# A minibinder for a Streptomyces helix-turn-helix protein

A tyrosine on a short helix marks the binding site of this helix-turn-helix domain-containing protein from Streptomyces. Its ring lies among prolines and aliphatic side chains, flanked by more polar stretches. All structures and binding effects here are computed estimates that await experimental confirmation.

Target: MTIAVEPAAPEYVWTANNALVFTPRGMPPASYPVLIHLLGRQEPGGRCLVTHGTLAAEIGITRSKVTRGLQHLAFARMVWKEGNGSYRLSPLIAGFRTPAEQLHAIGAMDDDDRFDHPDFQERYEHQIEQHEEEKRAKAAERQRRLEPPIDLATRRRT

Starting binder, 74 residues: SEEEEEDYEEIMKQMKKGMKSYVPNLYKHVDAEGGDEEDVMEQIMTLIKALAKNGFDKEKIKEAFLEVVEEYKQ

The two are predicted to dock like this:
Amino acid sequence: MTIAVEPAAPEYVWTANNALVFTPRGMPPASYPVLIHLLGRQEPGGRCLVTHGTLAAEIGITRSKVTRGLQHLAFARMVWKEGNGSYRLSPLIAGFRTPAEQLHAIGAMDDDDRFDHPDFQERYEHQIEQHEEEKRAKAAERQRRLEPPIDLATRRRT
Amino acid sequence: SEEEEEDYEEIMKQMKKGMKSYVPNLYKHVDAEGGDEEDVMEQIMTLIKALAKNGFDKEKIKEAFLEVVEEYKQ
């Protein structure tokens, strides 16, 4: 059977390079090896089936550095957790089998999940500030407690 | 200081491990999307620029990527 009809026209390639210009400054150094390892192990569409422990072992850093690295990638909206041992690269930087699949995935994103905004740096810094305020509030609360610190495993929101 | 230089070398080693997985996967995804080697290199350069913007030595990162690309193509 013979196949060869037309010269191959280049299809548009949905490269991550357009959205990577929106990478914020100031992420922990570990965020970068983590991001690169996730980019390298992704399934089409950006799903990464991997645990913190496996990432730490593969990269050669502590689990806590992986956790902090992933946390800041989430502040930047570049990577987020979808479940235990499952992470998602943003459709803006994930590899897809076709440009149409990437466009569809991008079109389904909530605006708050997109990081390709001109104010990406301020949005990232805001996430850091919110997180640090939460840490300070929790630390101050524990420091002020004179009673047993845990009466029961109560979840605290805000 | 000497400890900072060791930390930089360790971080670069850690990133290079990831590059060895990233580069083949990038070639596969770009090829599946109809792209070519220029598209692969364009994506690599964009990631290098993002790293350099965050204080990593651009030339050392580029050298590491090119070594990995060369090894992959062997």

The binder's first helix initially lays I11, Q14 and M15 against the target around Y32 and P33. Its second helix brings L47 to target L20, and L51 and N54 to target Y32. Every change is made in the binder, and each design is compared with its parent, the best design so far.

## The N-terminus and first helix

Changing E to D at position 3 is expected to leave binding about the same. Neither acid holds a steady contact from this loop, although binder Q43 gains a hydrogen bond to target N17. The starting design remains the parent.

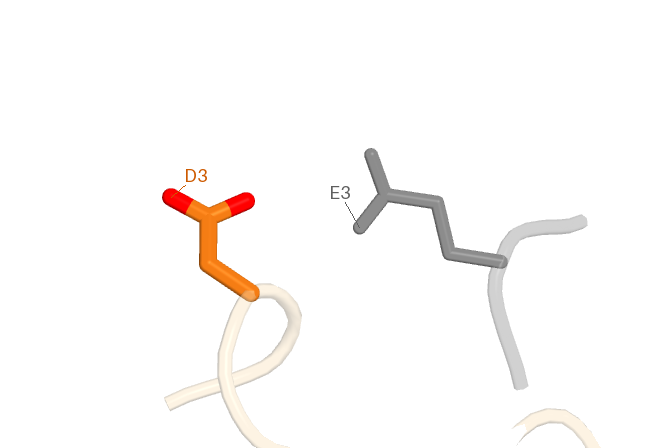
E to D at position 3, with no target residue near enough to draw; close-ups show old side chains in gray, new ones in orange and target residues in blue. Dashes in these pictures mark polar contacts in a single prediction; the description keeps to bonds found in a majority of the models.

Predicted affinity after S to V at position 21 stands far above the parent's. Serine rests against target G40, whereas valine also reaches R41. A compact nonpolar group plausibly suits the exposed backbone at a glycine. The pose also shifts: binder K17 meets target I59 and binder Q43 bonds to the backbone of target T15, while backbone hydrogen bonds to target H37 and T23 disappear. This design becomes the parent.

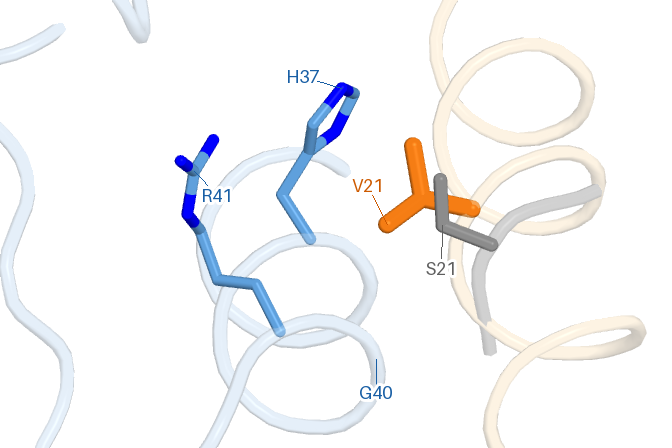
S to V at position 21, beside target H37, G40 and R41.

With E to W at position 33, the complex is predicted to be less stable. The indole stays against target R97 but exchanges Y12 for V13, and binder Q43 loses its bond to the backbone of target T15. An acid may suit the arginine's neighborhood better. The change is dropped.

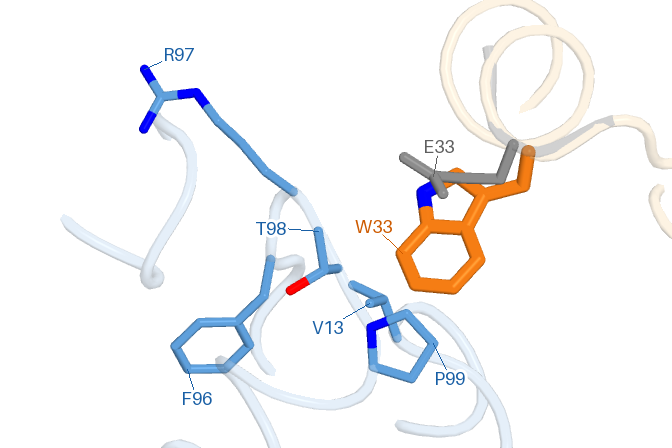
E to W at position 33, near target V13, F96 and R97.

## Contacts from both helices

In silico, combining K to F at position 17 with L to F at position 47 sharply lowers affinity. Binder F17 only grazes target E58 and I59 and cannot make lysine's hydrogen bond to the I59 backbone. Binder F47 adds target L35 and I36 to leucine's partners, L20 and L39. Either the lost bond or crowding could be responsible, and neither change is kept.

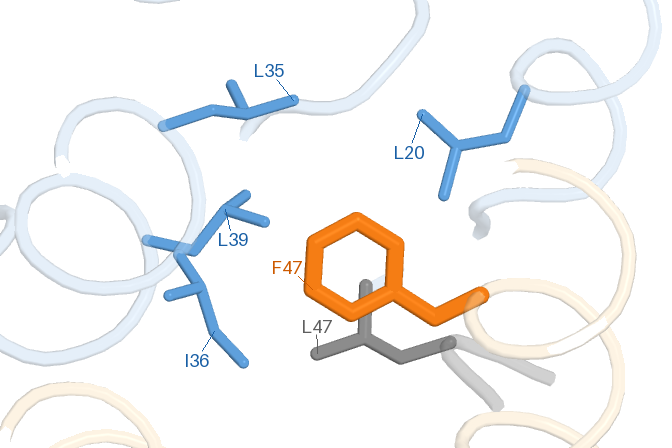
L to F at position 47, among target L20, L35, I36 and L39.

Changing L to A at position 26 is expected to weaken binding greatly. The parent's leucine lies against target W14, and with alanine the complex can no longer be modelled reliably. A methyl group probably leaves too much of the tryptophan uncovered, so leucine stays.

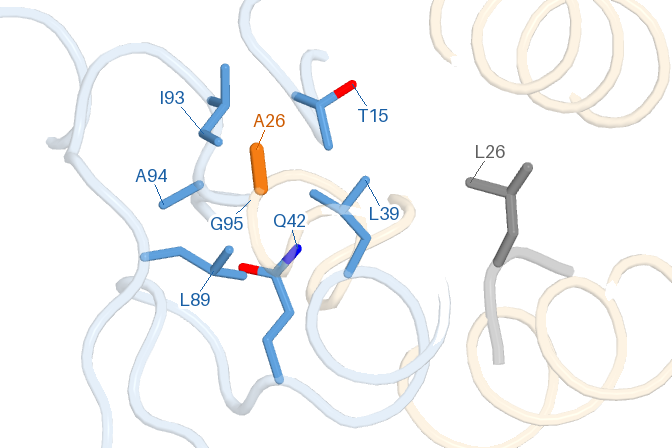
L to A at position 26, overlaid on the parent's pose near target T15, L39 and Q42.

Computed affinity after Q to A at position 14 and Q to N at position 43 is roughly level with the parent's. Binder A14 retains target P33 and I59 but gives up I61, which binder E10 picks up, along with a salt bridge to target K65. Binder N43 still bonds to the backbone of target T15 and adds that of A16. These exchanges may cancel out, and the parent is retained.

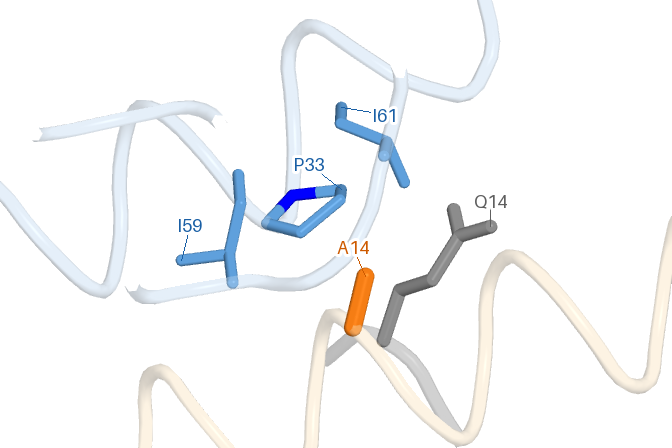
Q to A at position 14, beside target P33, I59 and I61.

Given E to R at position 33 and F to K at position 56, the modelled complex is much less stable. Binder R33 trades target Y12 and R97 for V13 and P99. At position 56, aromatic contact with target Y32 vanishes, as lysine finds no lasting partner. The pose shifts, binder Q43 loses its bond to the backbone of target T15, and both changes are discarded.

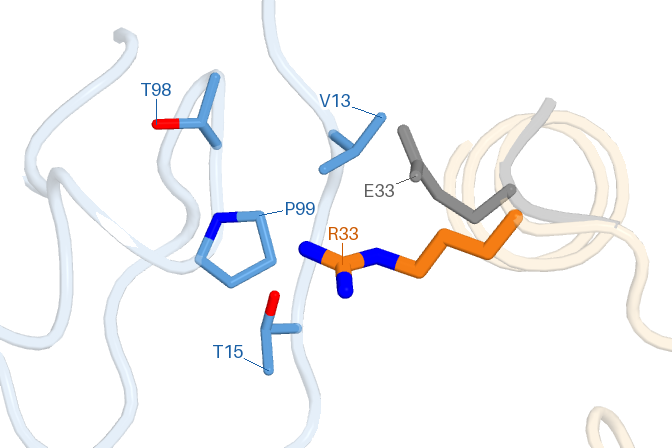
E to R at position 33, near target V13, T98 and P99.

## The first helix and connecting loop

In silico, V to H at position 21 with V to Q at position 30 falls far below the parent in affinity. The valines meet target G40 and R41, and target Y12, respectively; their replacements yield no dependable pose. Larger, more polar groups may fit these spots poorly, though the blame cannot be divided. Both valines stay.

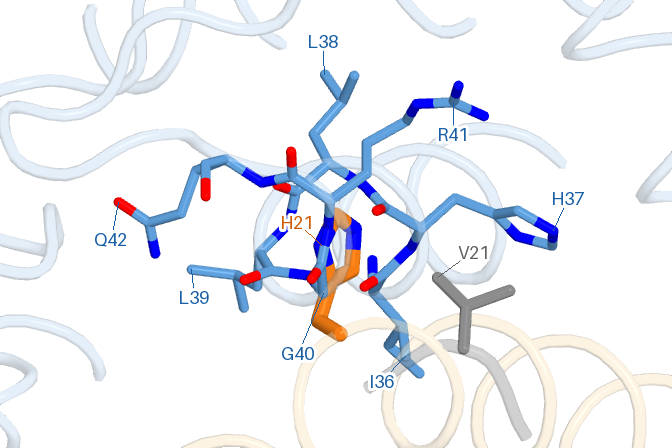
V to H at position 21, overlaid on the parent's pose near target H37, G40 and R41.

Changing G to K at position 34 is expected to weaken binding severely, and the binder's placement becomes uncertain. The glycine has no steady target contact, so contacts do not explain this. The loop may need backbone angles that favor glycine, which is retained.

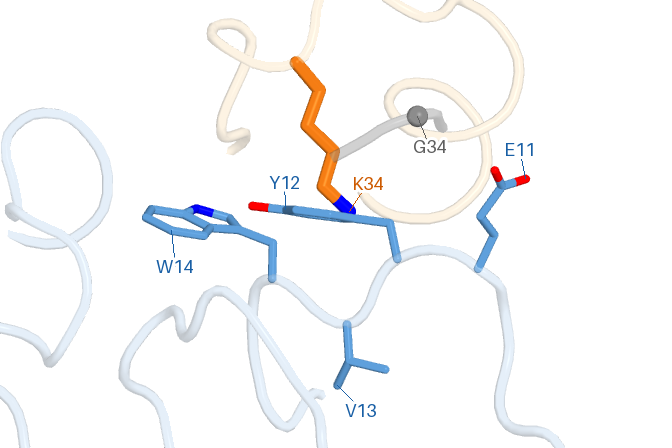
G to K at position 34, overlaid on the parent's pose near target Y12, V13 and W14.

Predicted affinity after M to Y at position 15 and L to H at position 26 lies far below the parent's, again without a reliable pose. Methionine fits against target Y32, P33 and I36, where a rigid ring may be awkward. Histidine, like alanine earlier, removes leucine's nonpolar cover for target W14. The pair is rejected.

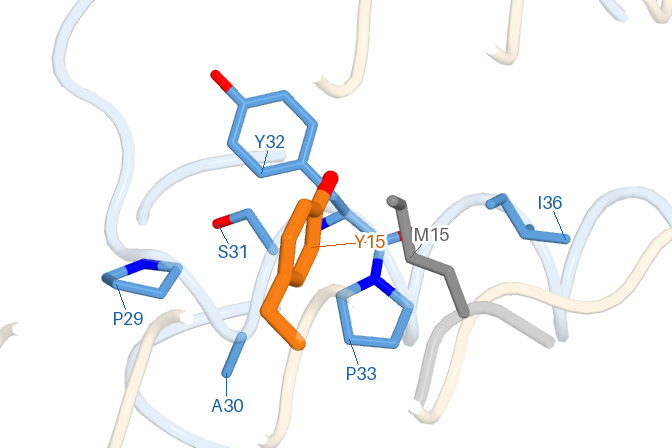
M to Y at position 15, overlaid on the parent's pose near target Y32, P33 and I36.

If the binder takes M to F at position 15 and V to M at position 30, the predicted complex is far less stable. Binder F15 keeps target P33 and I36 but loses Y32, and binder M30 lets go of target Y12. New bonds from binder H29 to the backbone of target V13 and W14 apparently do not compensate. The parent stands.

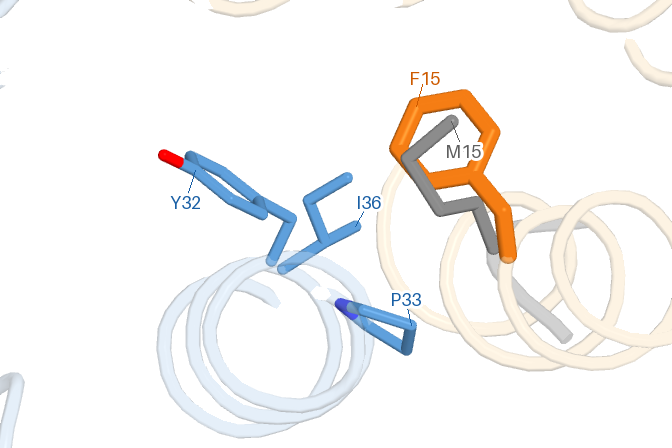
M to F at position 15, beside target Y32, P33 and I36.

## The second helix and flanking contacts

In silico, T to Q at position 46 brings a steep decline in affinity. Threonine only brushes target N17 and N18, and glutamine holds no steady contact. The pose shifts, separating binder M15 from target Y32. The longer side chain may not fit here, and it is not kept.

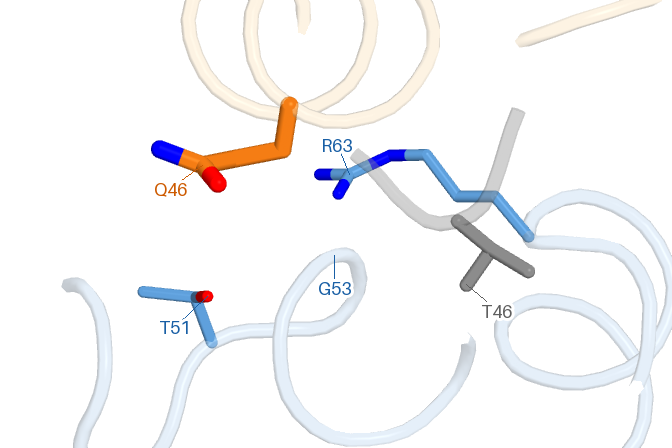
T to Q at position 46, with target T51, G53 and R63.

Changing K to R at position 17 and H to R at position 29 is expected to weaken binding. Binder R17 reproduces lysine's contacts with target I59, while binder R29 keeps target W14 but loses P44. That loss is a possible cause, though neither change is isolated. Both are dropped.

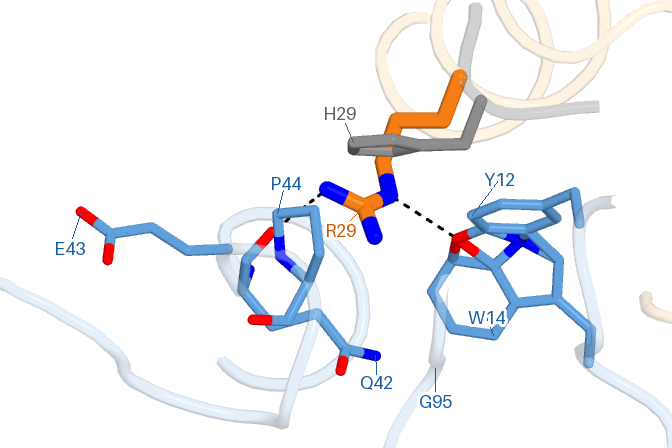
H to R at position 29, near target W14, Q42 and P44.

Computed affinity after L to N at position 47 is far below the parent's. Asparagine retains target L20 but loses L39, and the pose shifts. A polar amide probably suits this pair of leucines poorly. With the earlier phenylalanine design, this suggests a medium aliphatic side chain, and leucine stays.

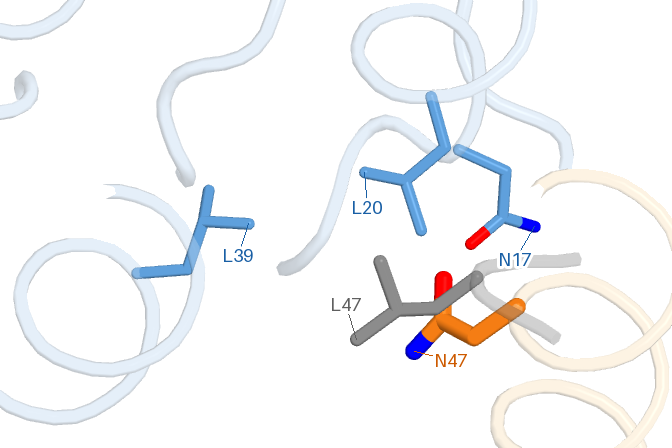
L to N at position 47, near target N17, L20 and L39.

With L to I at position 51 and N to K at position 54, the complex is predicted to be much less stable. Binder I51 leaves target Y32 for I36. Binder K54 keeps Y32 and bonds to the backbone of target T23, while binder Q43 loses its bond to that of T15. Reduced cover of the tyrosine may contribute. Neither change carries forward.

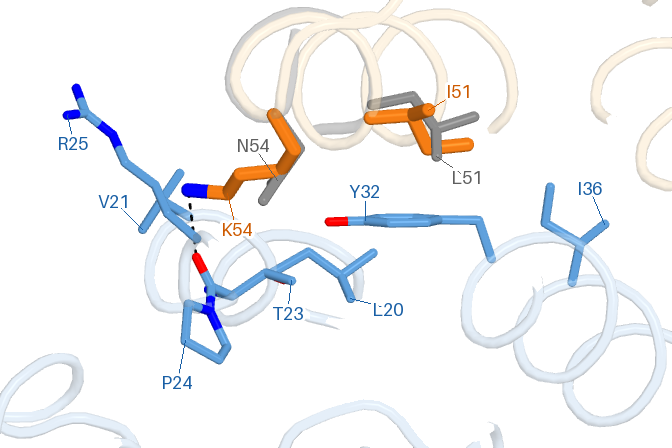
L to I at position 51 and N to K at position 54, near target T23, Y32 and I36.

In silico, V to I at position 30 with E to R at position 33 lowers affinity. Both positions lose target Y12, although binder R33 reaches target E11 and bonds to the backbone of F96 and R97. Those bonds seem insufficient recompense, and the parent is unchanged.

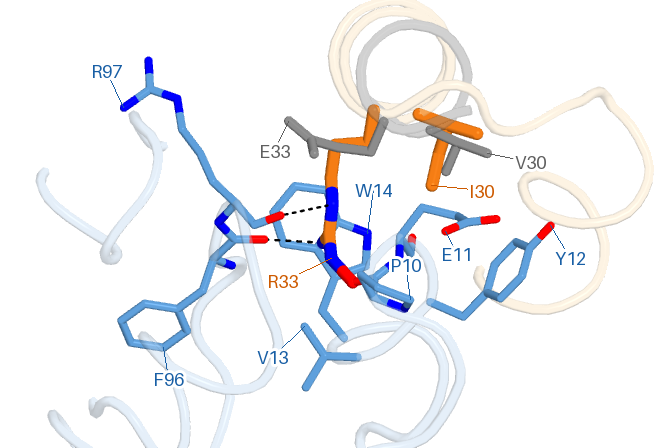
V to I at position 30 and E to R at position 33, near target E11, Y12, F96 and R97.

Changing T to N at position 46 and N to A at position 54 is expected to strengthen binding. Binder N46 replaces a glancing contact with a hydrogen bond to target N17 and rests against N18; binder Q43 also engages target N17 more closely. Binder A54 preserves contact with target Y32. Asparagine, shorter than glutamine, may fit this polar patch better, but the gain belongs to the pair. Both changes are kept.

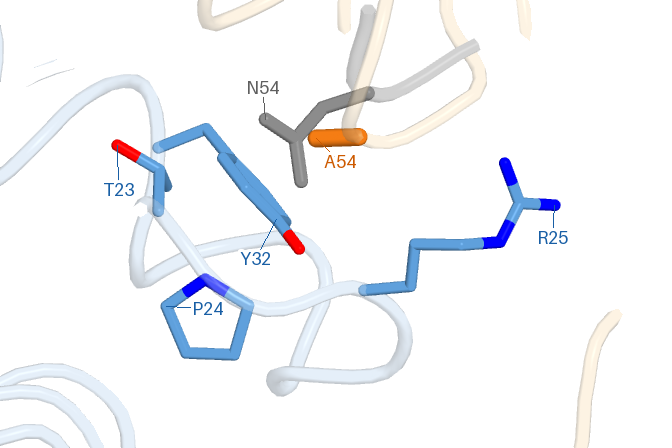
N to A at position 54, near target T23, P24, R25 and Y32.

## What the target asks of a binder

The best design carries S to V at position 21, T to N at position 46 and N to A at position 54. It has a confidently modelled interface and is predicted to bind far better than the start.

Final binder: SEEEEEDYEEIMKQMKKGMKVYVPNLYKHVDAEGGDEEDVMEQIMNLIKALAKAGFDKEKIKEAFLEVVEEYKQ

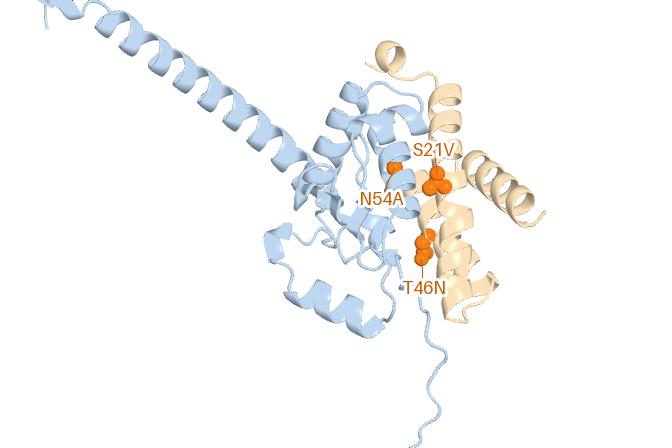
The whole final complex, with the target in pale blue, the binder in pale orange and side chains that differ from the start as orange spheres.

The predictions favor nonpolar cover for target Y32, supplied by binder M15, L51, A54 and F56. They also favor leucine at position 47 against target L20 and L39, and a compact valine at position 21 against target G40. Polar partners suit the edges: binder Q43 and N46 for the stretch around target N17, and binder K17 for the backbone of target I59. Binder L26, V30, E33 and G34 appear worth preserving, although only E33 shows a steady contact in the final model.

The clearest things to avoid are alanine at position 26, tryptophan at 33, lysine at 34, glutamine at 46 and asparagine at 47. Aromatic rings at 15, 17 and 47 are also suspect, though they appear only in paired changes. Across these predictions, added bulk or extra contacts are no assurance of tighter binding.